# Nanobody substitutions against a RelE/ParE family toxin

The target is a type II toxin-antitoxin system RelE/ParE family toxin.

Target sequence: MAKITIKPQALSQFDEIVKSVIEFTGFETSGIRLQSDIFDKIEQIAFMPLSGRAREDGTRETFVRRYRIVYDYDRQADEVIILAIIHSSRLYPRL

Starting nanobody, numbered sequentially along the chain: DVQLVESGGGLVQPGGSLRLSCAASGRTVGLLLAGWFRQAPGKAREFVVAITGAGRTKDAVSLEGRFTISRDNAKNTVYLQINSLRPEDTAVYYCASDYKLYRGRVTEPDDYSYWGQGTLVTVSS

Predicted complex (target, then binder):
């Protein structure tokens, strides 16, 4: 199992998603379940770092519900770096 | 930029039970890694138990399952349930967390970036 690091930008996106889901649905439980599913997926990536779809820029992506997790796998360090957590309809920002 | 505040420590009798709380603030999402450590006077800080964001747990084998970690994501709070308390469990209990995770490397203080100030548990006959 690889090391997991969630970058600050991805953490902020994660915060915004959970807040938005709670606000939109009116149910705290919707946000809590989404959070759990995203953490589950992140830990699954660490077991199988090459399981995500390769992107043209060398990063990888996988999906949970309507959200995309963009990550990099540093093979030398055996480290998964979570770069973004965004709605699946959005393009991954270059910055 | 996560802050951790422990509570629930106090004086308890041997054989008793106690639940400690660790309230996290600064972010809406819960912790990727949360753990409890303890430090008795004059001793090194030792690992008690940890939980991941996905709910996977690891506990110190020497504690014989008397220490159970749980989390309440609605309150962004992590709990430590301590059962069958013994005088040797007297220590300051620290909550720790991170947004980094190595499987099998959750038992060392250096695996955690954020720490609470501790809550004292005294077990006295």
């Amino acid at each position: 199992m690889a090391k997991i690091t969630i970058k600050p930008q991805a953490l902020s996106q994660f915060d915004e998603i959970v807040k938005s889901v709670i606000e939109f649905t009116g149910f705290e439980t919707s946000g809590i379940r989404l959070q759990s599913d995203i953490f589950d997926k992140i830990e699954q990536i660490a077991f199988m770092p090459l399981s995500g779809r390769a992107r043209e820029d060398g990063t990888r992506e996988t999906f949970v519900r309507r959200y995309r997790i963009v990550y990099d796998y540093d093979r030398q360090a055996d480290e998964v770096i979570i770069l973004a957590i965004i709605h699946s309809s959005r393009l991954y920002p270059r910055l | 930029d996560v802050q951790l505040v422990e509570s629930g420590g106090g004086l308890v009798q041997p054989g008793g039970s106690l639940r400690l709380s660790c309230a996290a603030s600064g972010r809406t999402v819960g912790l990727l890694l949360a753990g409890w450590f303890r430090q008795a006077p004059g001793k090194a800080r030792e690992f008690v138990v940890a939980i991941t964001g996905a709910g996977r747990t690891k506990d110190a084998v020497s504690l014989e399952g008397r220490f159970t970690i749980s989390r309440d994501n609605a309150k962004n709070t992590v709990y430590l349930q301590i059962n069958s308390l013994r005088p040797e469990d007297t220590a300051v209990y620290y909550c720790a967390s991170d947004y980094k995770l190595y499987r099998g490397r959750v038992t060392e203080p250096d695996d955690y970036s954020y720490w609470g100030q501790g809550t004292l548990v005294t077990v006295s006959s």

All structures and outcomes here are computed predictions, not laboratory measurements.

## CDR3 and the edge of CDR2

R56L with K100W presumably makes the binder far inferior to the starting design, the first incumbent. Originally, R56 in CDR2 forms a salt bridge with target E43, and K100 in CDR3 rests against target T5. The variant cannot be placed reliably, so its contacts offer no explanation.

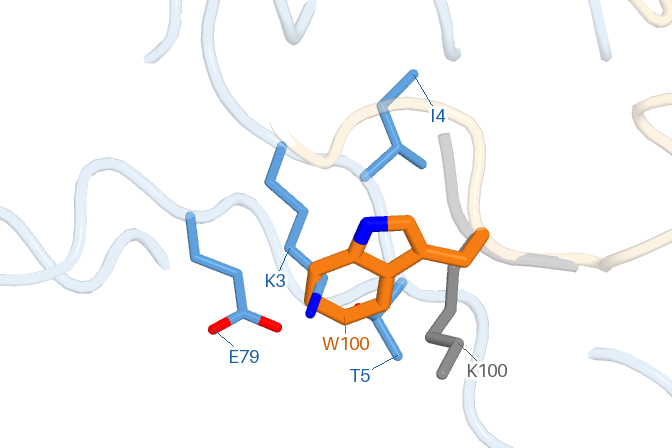
K100W laid onto the earlier pose near target K3, I4, T5 and E79, with the old side chain gray, the new one orange and target residues blue. Here and below, any dashes link polar atoms that lie close in one sampled model; only those that persist from model to model count as bonds in the text.

The prediction for Y99H with Y102D is that binding is up, and both substitutions are carried forward. Binder position 99 keeps its backbone hydrogen bond to target I6 and its contact with target L11, while framework N73 gains target Q35. Binder position 102 stays against target K3, whose positive charge may suit aspartate, although no salt bridge appears.

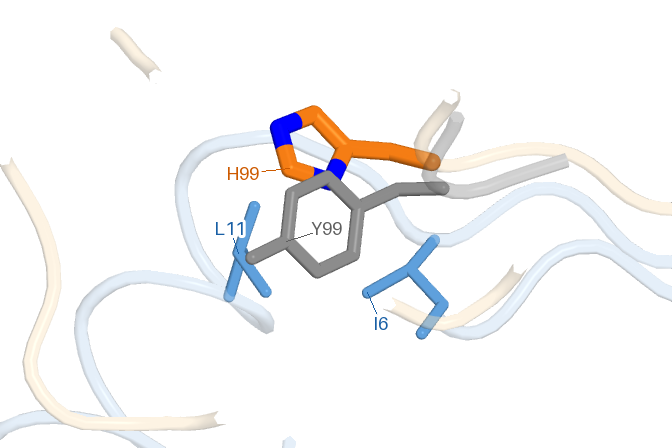
Y99H beside target I6 and L11.

Under E108D with D111A, interaction with the target is expected to be favoured, and this variant becomes the incumbent. Neither CDR3 position steadily touches the target before or after. The pair removes one negative charge, but the contacts do not explain the gain.

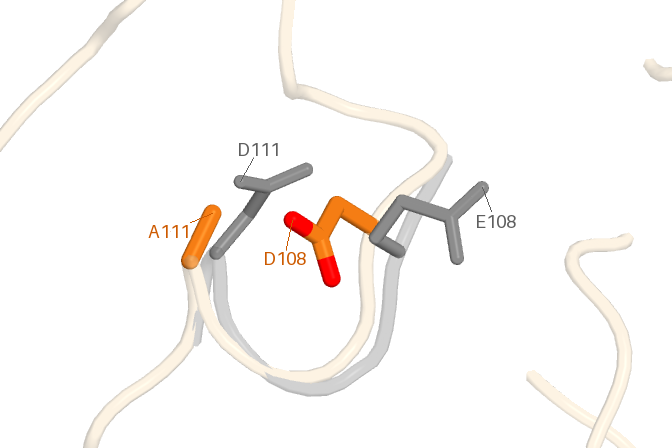
E108D and D111A, with no target residue close enough to draw.

## The helical face and neighbouring strand

V29T with K100E presumably leaves binding inferior to the incumbent's. In CDR1, T29 retains valine's neighbours, target F14, D15, V18 and Q35, and binder E100 adds a salt bridge to target K3. However, binder R27 and T28 lose their hold on target D15, which may outweigh that addition.

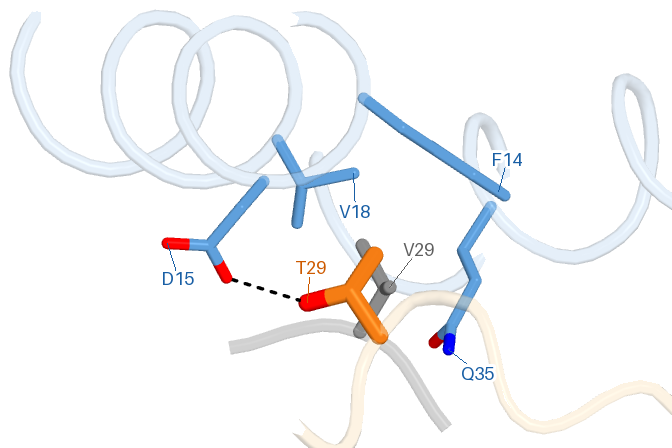
V29T among target F14, D15, V18 and Q35.

For G53N with R56P, predicted binding is sharply down. Binder N53 hydrogen-bonds to target F39 and D40 where glycine made only glancing contact, while proline gives up arginine's contacts with target E43 and F47. Binder T52 and A54 also lose their hydrogen bonds to target E43, suggesting a disturbed CDR2 loop.

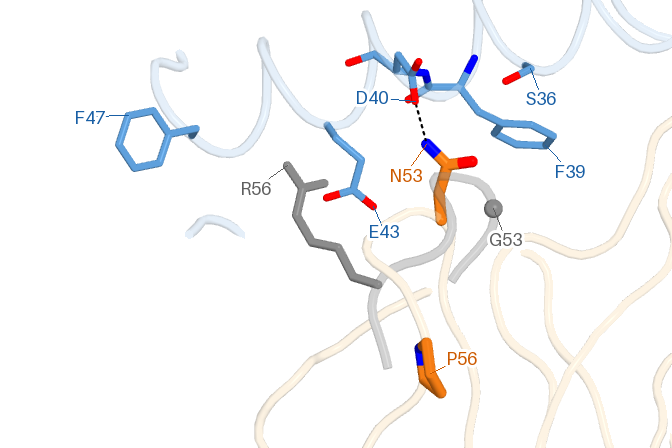
G53N and R56P near target S36, F39, D40, E43 and F47.

With T28S and L32R, the modelled interaction is strongly disfavoured, and no dependable placement emerges. In the incumbent, T28 meets target D15, V18 and K19, and L32 lies against target I4, I6 and F39. A charge in that hydrophobic patch is a plausible cost, though the serine's effect is not separated.

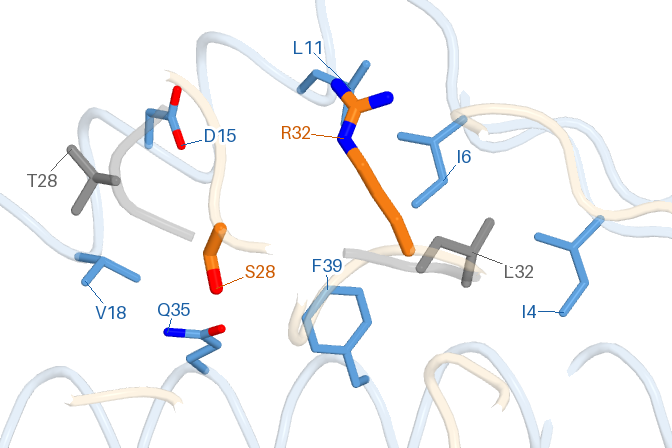
T28S and L32R laid onto the earlier pose near target I4, I6, D15, V18 and F39.

T52S with G53N presumably yields a binder far inferior to the incumbent. Binder S52 preserves the hydrogen bond to target E43, and N53 again reaches target F39 and D40. In CDR1, however, R27 leaves target L11, and T28 and V29 each lose an interaction with target D15. Added bulk in CDR2 may shift how the binder sits.

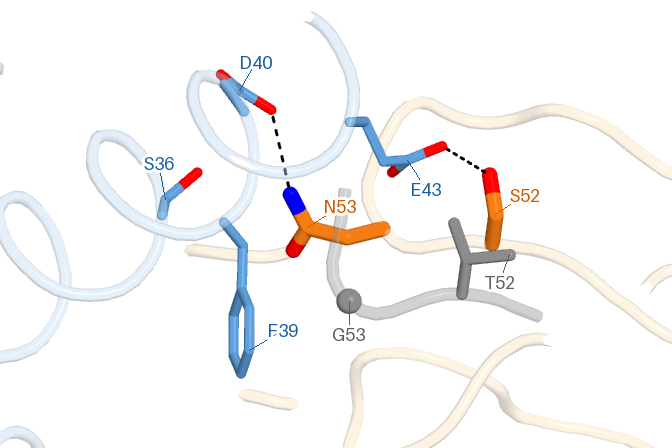
T52S and G53N near target S36, F39, D40 and E43.

The computed call for T52H with L101I is a large drop in binding. Binder I101 keeps leucine's packing and backbone bond with target I4, but H52 only grazes target E43, to which threonine was hydrogen-bonded. Binder A54 also loses packing there, so histidine may be too large for this site.

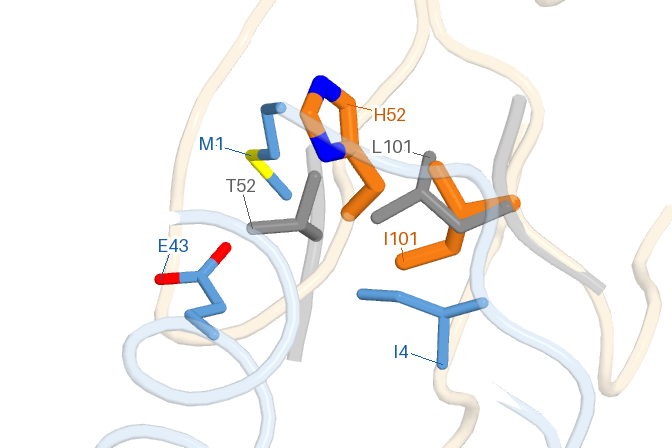
T52H and L101I with target M1, I4 and E43.

Under G53Y with L101Q, interaction is predicted to be disfavoured. Binder Q101 maintains the contacts with target I4, and Y53 spreads over target Q35, S36 and F39. Binder T52 and A54 lose their hydrogen bonds to target E43, a loss the new aromatic packing apparently fails to repay.

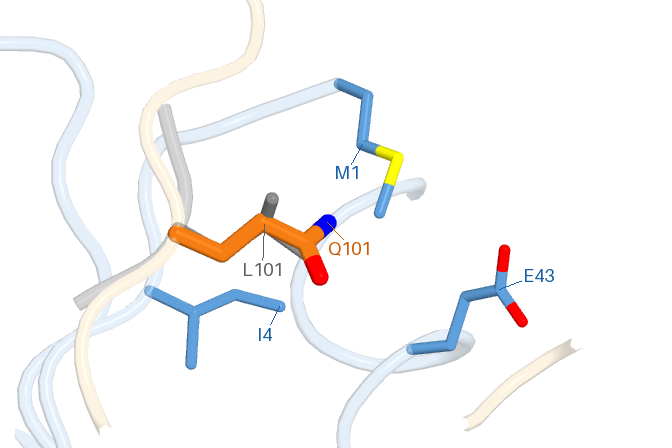
L101Q near target M1, I4 and E43.

L32F with R56V presumably binds on par with the incumbent, which stays. Binder F32 keeps target I4, I6 and F39 and also reaches target I42, whereas V56 forfeits the salt bridge to target E43 and the contact with target F47. The effects may cancel, or both may be small.

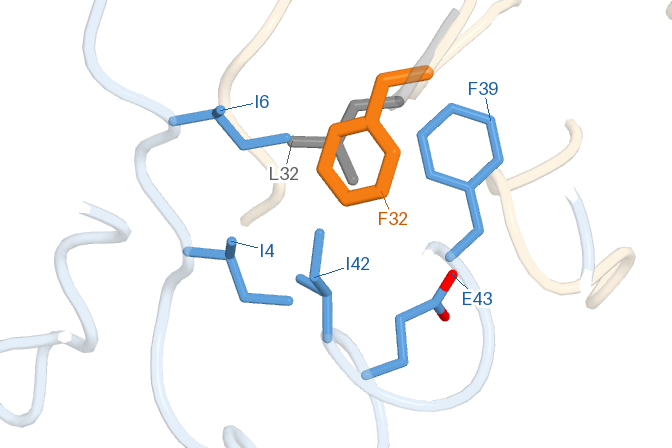
L32F among target I4, I6, F39, I42 and E43.

## The CDR3 strand pairing and the CDR1 and CDR2 contacts

For H99Y with R103F, predicted binding is up, and both substitutions enter the incumbent. The restored binder Y99 meets target I6 and L11 as histidine did, while F103 only brushes target M1, against which arginine rested. No contact is gained, so the contacts leave the improvement unexplained.

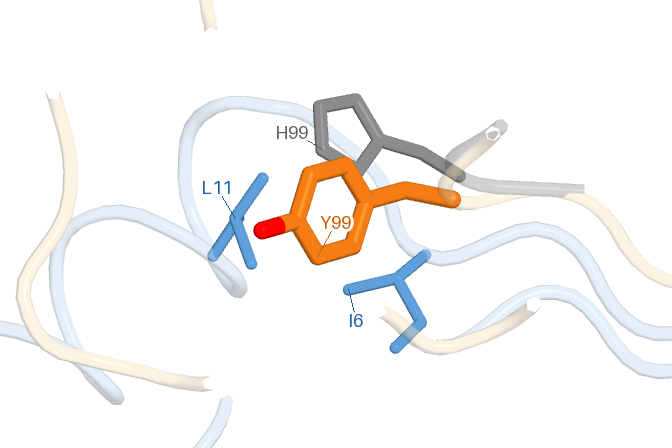
H99Y beside target I6 and L11.

With G30T and Y99K, interaction is expected to be strongly disfavoured. Backbone hydrogen bonds disappear between binder position 30 and target Q35, position 99 and target I6, and binder T28 and target D15. Glycine may permit a loop shape that threonine resists, and lysine may be a poorer neighbour for target L11 than a ring.

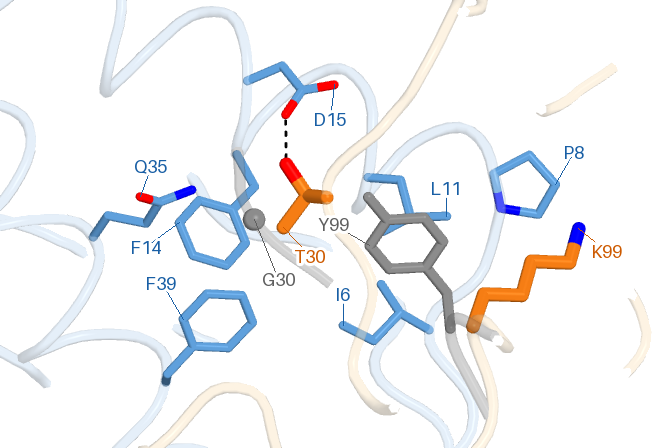
G30T and Y99K near target I6, L11, D15 and Q35.

L32K with G53Y presumably makes binding far inferior to the incumbent's. Binder K32 retains target F39 but loses target I4 and I6, consistent with that patch disfavouring a positive charge. Binder Y53 again covers target Q35, S36 and F39, and again T52 and A54 lose their hydrogen bonds to target E43.

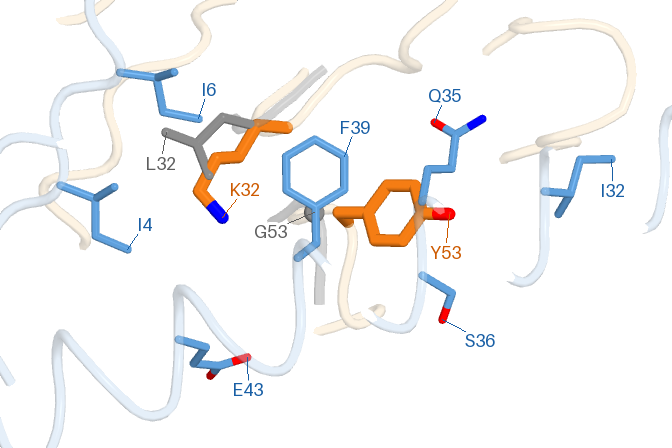
L32K and G53Y near target I4, I6, Q35, S36, F39 and E43.

The prediction for V29I with K100E is flat binding, and neither is kept. Binder I29 reproduces valine's contacts with target F14, D15 and V18, while E100 again bridges to target K3. Since K100E fared worse alongside V29T, albeit in an earlier incumbent, binder position 29 probably prefers a nonpolar side chain.

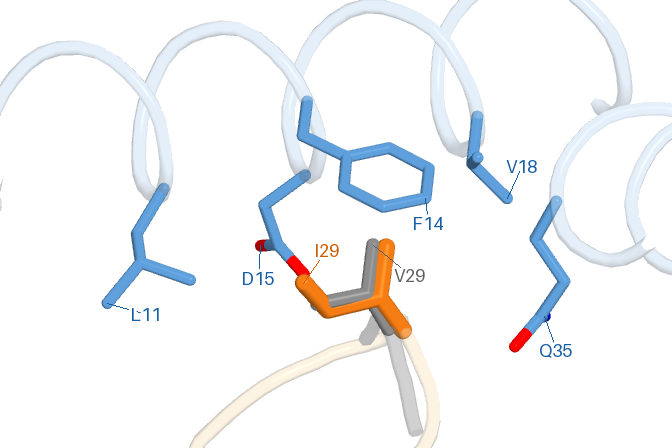
V29I among target L11, F14, D15, V18 and Q35.

Under G30K with L101E, the modelled interaction is heavily disfavoured, and the binder's position is uncertain. In the incumbent, G30 bonds through its backbone to target Q35, and L101 lies against target M1 and I4. Lysine may crowd the first site, and glutamate may be ill suited to the nonpolar second.

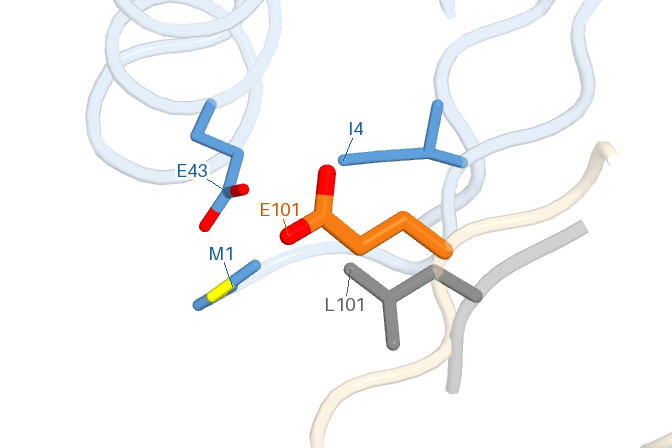
L101E laid onto the earlier pose near target M1, I4 and E43.

V29I with A54S presumably leaves binding level with the incumbent, which is retained. Binder I29 still meets target F14 and V18. Target E43 gains hydrogen bonds from binder S54 and G53 but loses its salt bridge with binder R56, which suggests a roughly even exchange of polar partners.

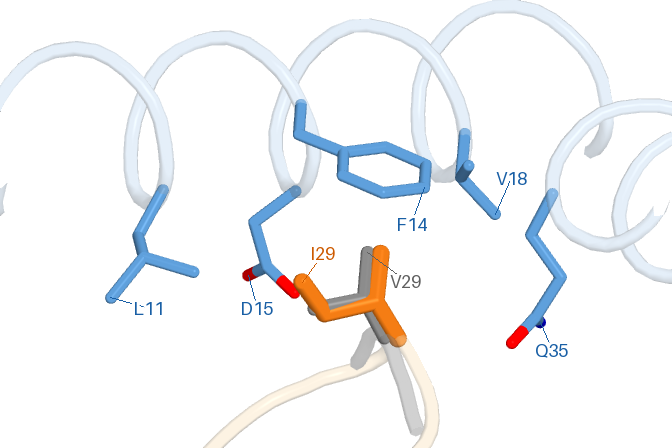
V29I with target L11, F14, D15, V18 and Q35.

For R27E with V29F, computed binding is steeply down. Binder E27 leaves target L11 and only skims target S12 and D15, F29 has no lasting contact, and neighbouring T28 and G30 lose interactions too. Repulsion from target D15 and an oversized ring could each dislodge CDR1.

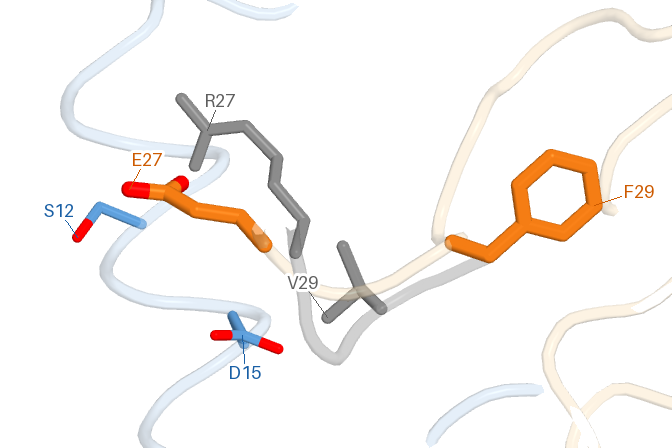
R27E and V29F near target S12 and D15, with the old binder laid onto the new pose.

## The whole interface

The best design carries Y102D, R103F, E108D and D111A, with position 99 back to tyrosine. It is predicted to bind far better than the start, and its interface is modelled with confidence. These substitutions arrived in paired changes, so none earns individual credit.

Final sequence: DVQLVESGGGLVQPGGSLRLSCAASGRTVGLLLAGWFRQAPGKAREFVVAITGAGRTKDAVSLEGRFTISRDNAKNTVYLQINSLRPEDTAVYYCASDYKLDFGRVTDPDAYSYWGQGTLVTVSS

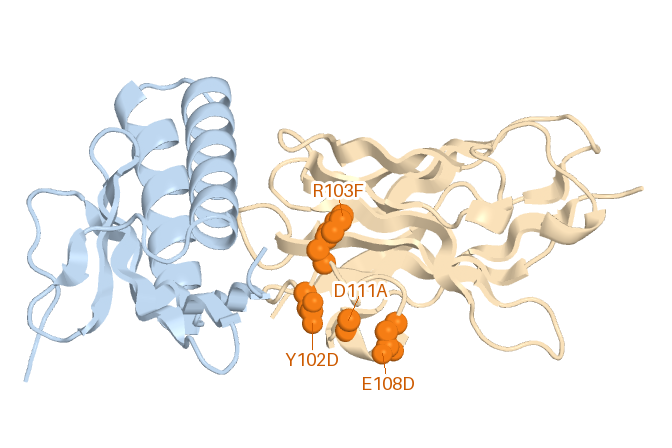
The final complex, with the target pale blue, the binder pale orange and side chains that differ from the start as orange spheres.

In CDR1, the predictions favour valine or isoleucine at position 29 against target F14 and V18, with backbone bonds from T28 and position 29 to target D15 and from G30 to target Q35. Binder position 32 suits a hydrophobic residue, leucine or possibly phenylalanine, against target I4, I6 and F39.

In CDR2, they favour small residues: T52, G53 and alanine or serine at 54, preserving the hydrogen bonds to target E43. The salt bridge from binder R56 appears replaceable.

In CDR3, they favour backbone pairing with target I6 and I4, through tyrosine or histidine at binder position 99 and leucine at 101. Acidic side chains are tolerated near target K3.

The predictions argue against bulk at binder positions 30, 52 and 53, positive charge at 32, and new contacts that cost existing backbone hydrogen bonds. Glutamate at 27 or 101, phenylalanine at 29, lysine at 99 and tryptophan at 100 also warrant caution, although each appears in only one paired variant.